Minibinder design against an IS200/IS605 family transposase

The target was an IS200/IS605 family transposase from Chitinophagaceae.

Target sequence: MSDTCIRAHFHMVYAVKYRAALIAPAWQGRLHQYSIGLIEEHGHDVLALNSMPDHLHVLLRYNINETIPHLMQHLKRDTSRWINAQGFVRGKFAWQVGYGGFVVEPFRIDTVVKYIRNQEEHHRKKTMRQEIKLLVEREGIPYDPRYGFQEPE

Starting binder: DDELFDDLYELDDPGMPLASFVRLLRRAKRELPPDDFADLMREVEEAYGARNPDQAEAQKRVIAE

Predicted complex (target, then binder):
Amino acid sequence: MSDTCIRAHFHMVYAVKYRAALIAPAWQGRLHQYSIGLIEEHGHDVLALNSMPDHLHVLLRYNINETIPHLMQHLKRDTSRWINAQGFVRGKFAWQVGYGGFVVEPFRIDTVVKYIRNQEEHHRKKTMRQEIKLLVEREGIPYDPRYGFQEPE
Amino acid sequence: DDELFDDLYELDDPGMPLASFVRLLRRAKRELPPDDFADLMREVEEAYGARNPDQAEAQKRVIAE
């Protein structure tokens, strides 16, 4: 542990461009492994990561030597390059501009891990926009529907 | 193409200088089909629209061009 004692956990959410349901089961696991590797190369610890066909959740223990926007820029660039190079999708894979990032208190870590691991169950009941609204309100941030992820077609 | 989308991920960084932001949006307007550009502009507004008024104003100008 460093001389500085800072613990910060972020639940990050980001979506496939157009909310296209491009993340298929056949390569989803490879995306997860690749994404975890990239995040940990940047010095963060991944506590949970999971995806639905049109978006991805990660809970990380955050390294304060890098900004969240810088991490997201590089994560999106490198994973989209990798996905396209593998030929997993017929067209071009890209992520949407923007992401959700929510601080998680230590006592809620296990709850959020479970939430991330059970994404299929949550999305049988809620859309991604409803999910983002709940996450924003749980963290005490006013939700503004004008600034959020696009709904799927 | 791939190089455009790699550069577009810089839009996730709110520290981007205004001139770089405008140049990137103008490039996107030239290179993307009109519907894709409109969708990108909606994404940028949704992500950052109230956060930096100079960027929001510049975005409106690029759209109008």

All structures and binding changes described here came from computational prediction, and none was measured.

Step 1. In the E10S/L40A/E43K variant, predicted binding was far weaker than in the starting design, which remained the template for further changes. No reliable pose emerged. The binder's Glu43, in helix 3, had formed a salt bridge with the target's Lys17, packed against Gln96 and hydrogen-bonded to the Val97 backbone. Reversing its charge probably cost more than shortening Glu10 or Leu40, which made lighter contacts.

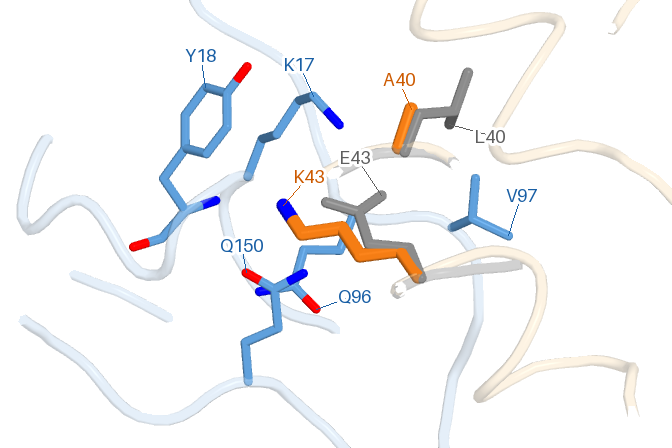
E43K and L40A laid onto the template's pose near target Lys17, Gln96 and Val97, with old side chains gray, new ones orange and target residues blue. Dashes in these pictures mark polar contacts in a single prediction; the description keeps to bonds found in a majority of the models.

Step 2. D12E/D36T/E46G did essentially nothing to predicted binding and was not kept. In helix 1, Glu12 preserved the aspartate's salt bridge with target Lys76 and its hydrogen bond to the Gly98 backbone, suggesting that either acid fits there. In helix 3, Thr36 gave up a hydrogen bond to target Tyr18, and Gly46 lost the packing against target Gly148, at no evident net cost.

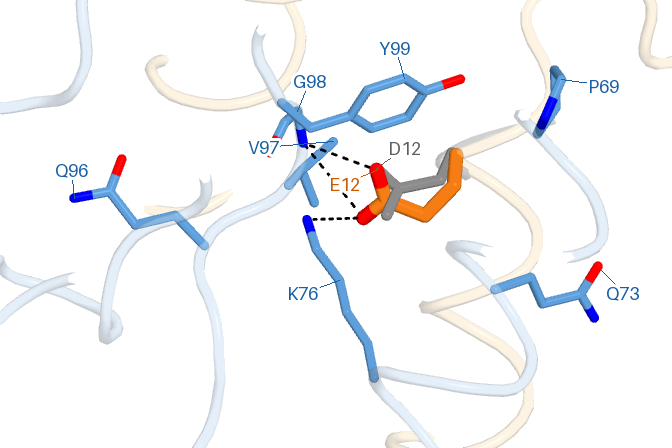
D12E beside target Lys76, Gly98 and Tyr99.

Step 3. Modelled engagement of the target by D1E/D12A/E43K waned sharply, leaving no dependable pose, and the template stayed. The binder's Asp1 had only grazed target Lys92. The other changes removed the acids paired with target Lys76 and Lys17, a likelier cause.

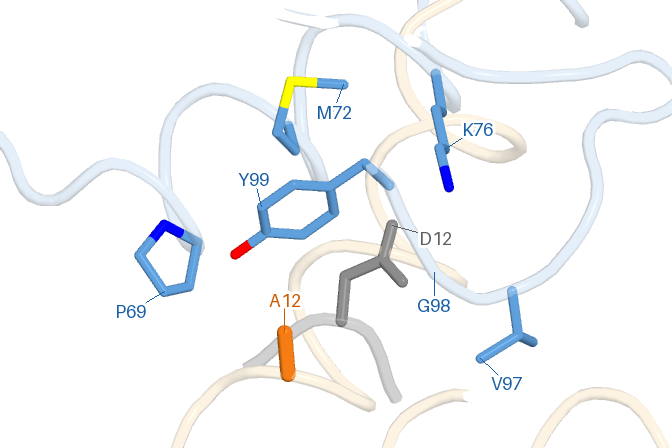
D12A laid onto the template's pose near target Lys76, Gly98 and Tyr99.

Step 4. Following F5Y/Y9M/D13Q, the target was predicted to be bound far worse, and the variant, which could not be placed with confidence, was dropped. The binder's Tyr9, in helix 1, had lain against target Gln73, Lys76, Arg77, Ser80 and Trp95, hydrogen-bonding to Ser80 and the Trp95 backbone. Methionine offers neither ring nor hydroxyl. The changes at Phe5, which lay on target Lys17, Lys92 and Ala94, and at Asp13, on target Pro69, may have contributed.

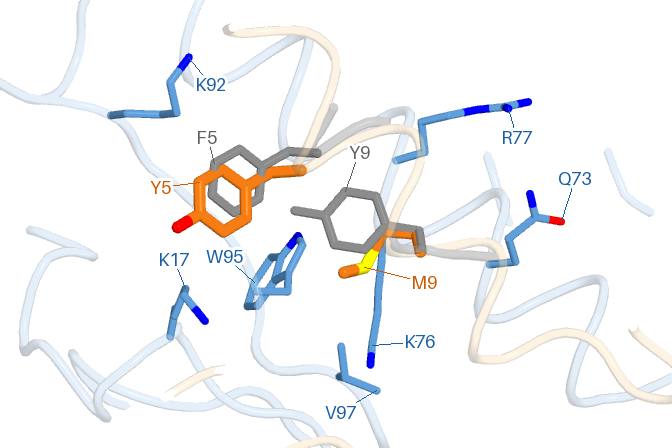
Y9M and F5Y near target Lys76, Arg77, Lys92 and Trp95.

Step 5. With D6E/R42N/E46N, the predicted interaction was about as strong as in the template, which was retained. Glu6, in helix 1, kept the salt bridge to target Arg81 but no longer packed against it. Both new asparagines in helix 3 made little contact, and the binder's Phe5 slipped off target Ala94. These small losses appeared tolerable.

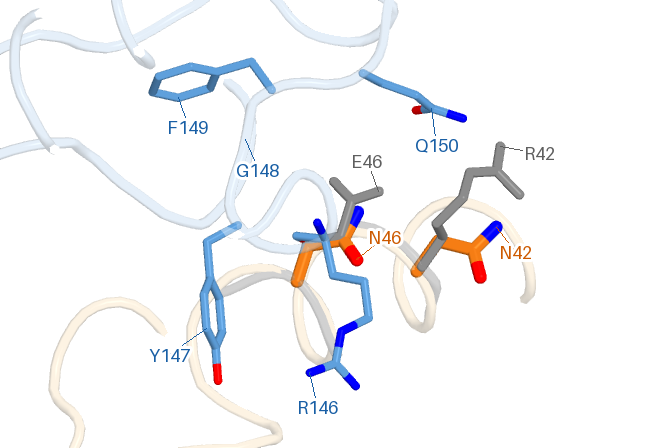
E46N and R42N near target Tyr147, Gly148 and Gln150.

Step 6. E10G/L40F/E46L greatly reduced predicted binding, gave no settled pose and was discarded. The original side chains had made only modest contacts, which do not explain so large a loss. Glycine may have loosened helix 1, or Phe40 may have crowded target Lys17 and Val97, which the leucine had just brushed.

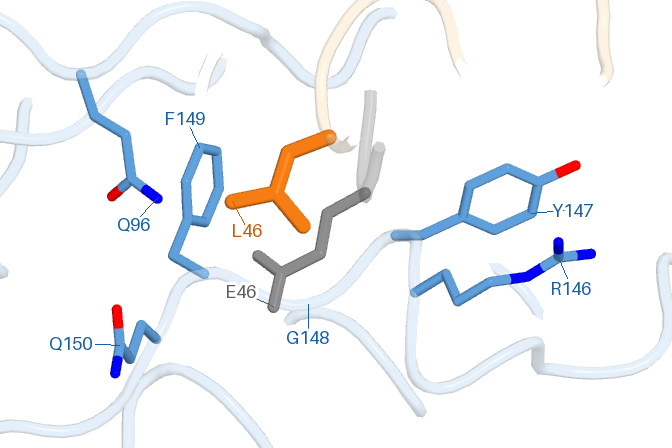
E46L near target Tyr147, Gly148 and Gln150.

Step 7. Predicted engagement by F5A/Y9I/D12Y fell steeply, with no trustworthy pose, so the template stood. All three changes lay in helix 1. Ile9 could not reproduce the tyrosine's hydrogen bonds, Tyr12 had no charge to pair with target Lys76, and Ala5 offered less surface for packing. Their individual costs could not be separated.

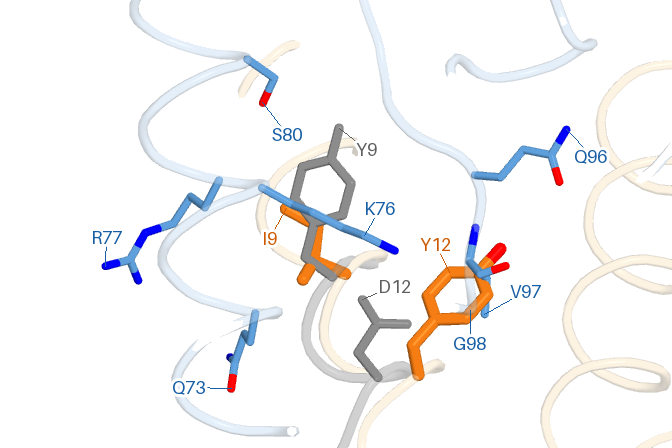
Y9I and D12Y laid onto the template's pose near target Lys76, Ser80 and Gly98.

Step 8. After D1Y/Y9Q/D13F, the target was expected to be held far less well, and this variant too was set aside without a reliable pose. Glutamine can form hydrogen bonds, but it lacks the flat ring that Tyr9 had laid against target Lys76 and Arg77. That loss plausibly mattered, although the aromatic replacements at loop positions 1 and 13 could share the blame.

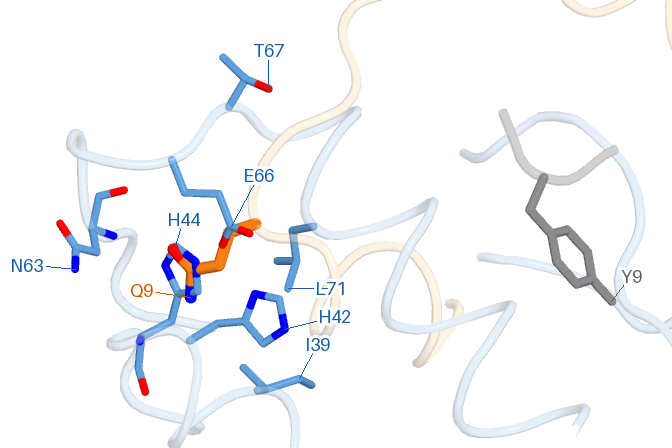
Y9Q laid onto the template's pose, with target residues including Ile39, His42, His44 and Leu71.

Step 9. In the E10Q/E43N/E45K variant, computed binding was weaker than in the template, and the changes were not kept. Gln10 still rested on target Gln73, while position 45 remained peripheral. The short, neutral Asn43 lost both the salt bridge to target Lys17 and the hydrogen bond to the Val97 backbone, the likeliest explanation. Packing on target Tyr147 also passed from the binder's Ala50 to Arg51.

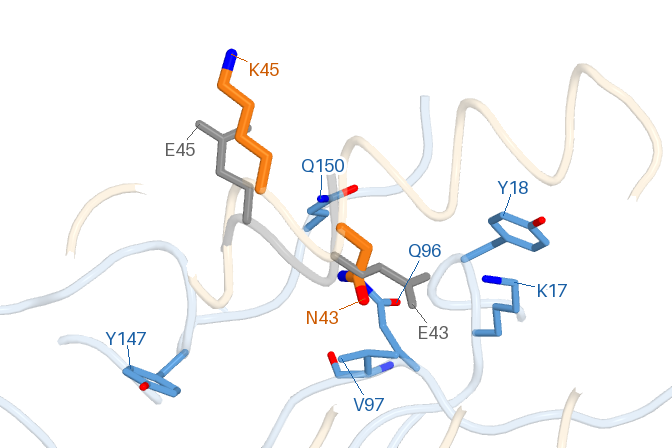
E43N and E45K near target Lys17, Val97 and Tyr147.

Step 10. Y9R/E10M/A50Y cut predicted binding severely, left the pose uncertain and was rejected. Arg9 would have brought a positive charge next to target Lys76 and Arg77 while removing the tyrosine ring. Tyr50 also added bulk where a small alanine in helix 3 had met target Tyr147. Either could have disrupted the fit.

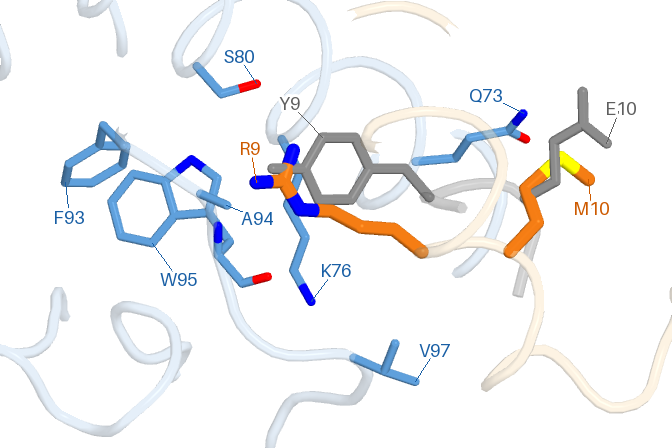
Y9R and E10M laid onto the template's pose near target Gln73, Lys76, Ser80 and Trp95.

Step 11. Modelled engagement by D6N/D13Y/E43Q dropped markedly, with no convincing pose, and the template was unchanged. Asn6 and Gln43 kept the shapes of the original acids but could not form their salt bridges with target Arg81 and Lys17. This suggested that charge itself mattered, although Tyr13 also altered the contact with target Pro69.

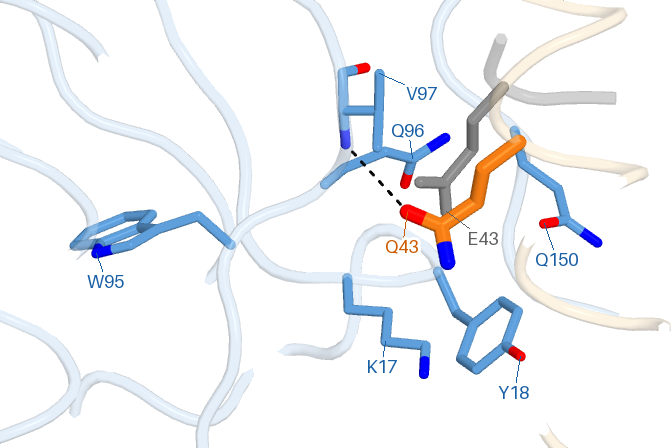
E43Q near target Lys17, Gln96 and Val97.

Step 12. Following F5Q/E46R/A50P, the target was predicted to be bound better, and this variant became the template. Gln5 kept the contact with target Ala94 but let go of Lys17 and Lys92. Arg46 lay against target Gln150 instead of Gly148, Pro50 stayed on target Tyr147, and the binder's Glu43 gained packing against target Val97. Helix 3 may have seated more closely, but no single change could be credited.

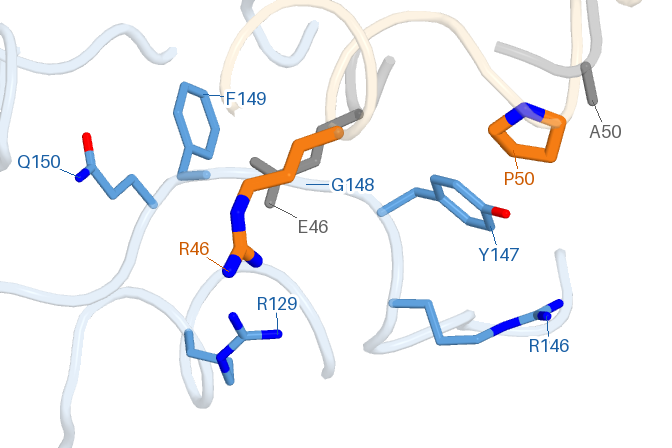
E46R and A50P near target Tyr147, Gly148 and Gln150.

Step 13. With Y9E/D36E/G49F, predicted binding was far weaker than in the new template, and the variant was dropped with its pose unresolved. The binder's Asp36 and Gly49 had been making little or no contact. Glu9 might seem suited to target Lys76 and Arg77, but a negative charge apparently could not substitute for the tyrosine's packing and hydrogen bonds.

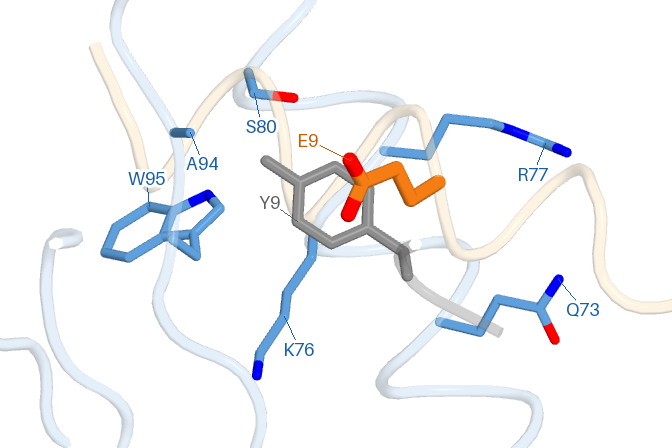
Y9E laid onto the template's pose near target Lys76, Arg77, Ser80 and Trp95.

Step 14. D2V/Y9N/Y48W reduced computed binding greatly and was not carried forward. Asn9 packed only on target Arg77 and lost the hydrogen bonds to Ser80 and Trp95. Val2 gave up the salt bridge that the binder's N-terminal loop had made with target Lys92. In helix 3, Trp48 met target Tyr99 instead of Val97, which the binder's Val44 now touched, but these new contacts evidently did not compensate.

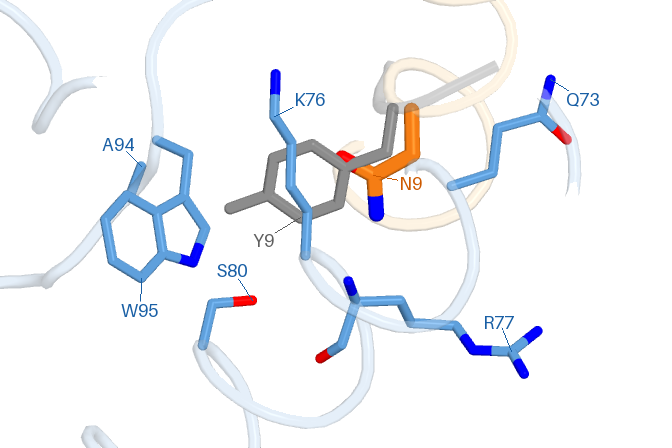
Y9N near target Arg77, Ser80 and Trp95.

Step 15. Predicted engagement by D6W/R46Y/A47V waned, so the template stayed. Trp6 packed on target Arg77 and Arg81 and gained a backbone hydrogen bond to Arg77, but lost the Arg81 salt bridge, a plausible cause. Tyr46 shifted to target Tyr147 and Gly148, and Val47 remained on target Val97. New contacts elsewhere, including a salt bridge from binder Glu10 to target Arg77, were not enough.

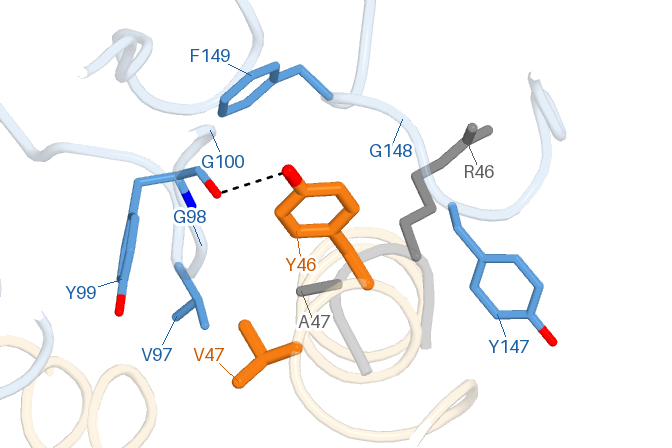
R46Y and A47V near target Val97, Tyr147 and Gly148.

Step 16. After E10K/F21W/Y48H, the target was expected to be bound better, and all three changes entered the template. Lys10 only skimmed target Gln73, as the glutamate had by then, and Trp21 in helix 2 made no lasting target contact. The smaller His48 eased away from target Val97 while the binder's Val44 came to pack against it. These contacts did not clearly explain the gain, which may have arisen within the binder's own fold.

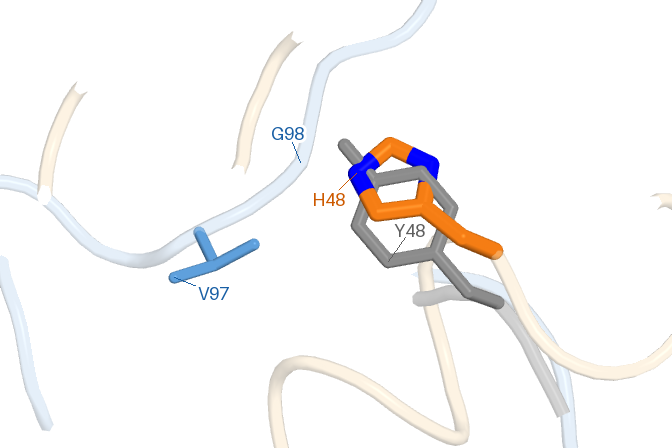
Y48H near target Val97 and Gly98.

Step 17. In the R51N/Q55F/I63E variant, predicted binding matched that of the template, which was kept. Asn51 lost a faint contact with target Ile141, and positions 55 and 63 in helix 4 had no steady target contact before or after. A new backbone hydrogen bond from binder Asp12 to target Tyr99 brought no evident net benefit.

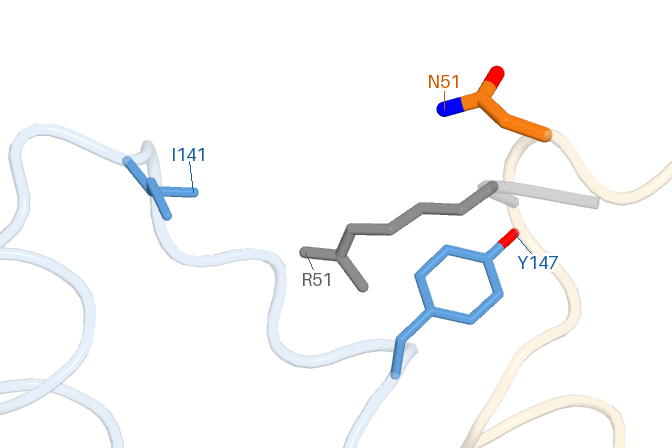
R51N near target Ile141 and Tyr147.

Step 18. D6E/A47S/R51A reduced predicted binding and was discarded. Glu6 kept its salt bridge with target Arg81, as in step 5, and position 51 had tolerated a change in step 17. Suspicion therefore fell on polar Ser47, which lost the alanine's packing against the hydrophobic target Val97. The binder's Glu43 also stopped packing on Val97, as did its Asp12 on target Lys76.

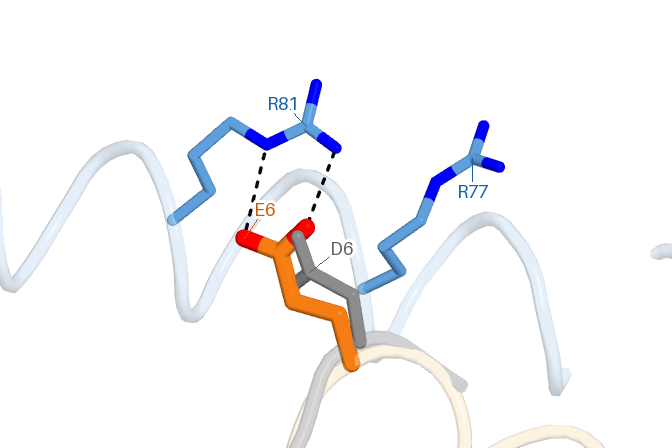
D6E beside target Arg77 and Arg81.

Step 19. Modelled engagement by Y9F/R46L/P50A declined sharply, and the template stood. Phe9 still lay against target Gln73, Lys76 and Arg77 but, lacking the hydroxyl, lost its packing and hydrogen bonds with Ser80 and Trp95. Leu46 kept target Gln150 and added a backbone hydrogen bond with Gly148, while Ala50 stayed on target Tyr147. The missing hydroxyl seemed the main cause, although binder Glu43 also lost its packing on target Val97.

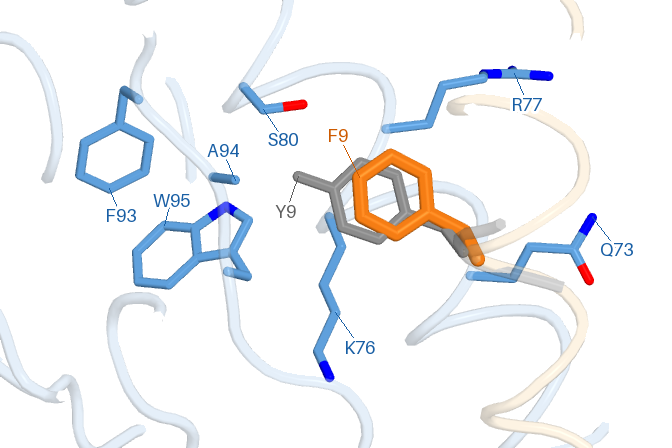
Y9F near target Lys76, Arg77, Ser80 and Trp95.

The best design was that of step 16, carrying F5Q/E10K/F21W/E46R/Y48H/A50P. It had a confidently modelled interface and was predicted to bind far better than the starting design.

Final binder: DDELQDDLYKLDDPGMPLASWVRLLRRAKRELPPDDFADLMREVERAHGPRNPDQAEAQKRVIAE

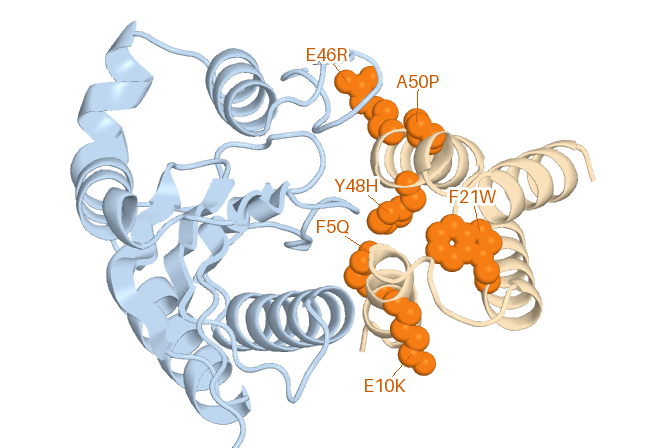
The final complex, with the target pale blue, the binder pale orange and side chains that differ from the start as orange spheres.

The predictions favored a binder that met this target with a tyrosine and well-placed acids. Binder Tyr9 supplied a ring against target Gln73, Lys76 and Arg77 and a hydroxyl toward Ser80 and the Trp95 backbone. Every variant that replaced it fared far worse, though always with other changes present. Acids were favored at binder positions 6, 12 and 43, facing target Arg81, Lys76 and Lys17. Aspartate or glutamate could serve at 6 and 12, while 43 did best as glutamate.

Around these anchors, the predictions favored nonpolar packing on target Val97 from binder Leu11, Val44 and Ala47, and a compact residue such as Pro50 against target Tyr147. Binder Asp13 on target Pro69, Asp39 on Tyr18 and Gln5 on Ala94 completed the edges, along with Arg46 on Gln150, a position that accepted varied side chains. The changes to avoid were replacing Tyr9, even with phenylalanine, neutralizing or reversing the anchoring acids, and probably placing a polar side chain at position 47.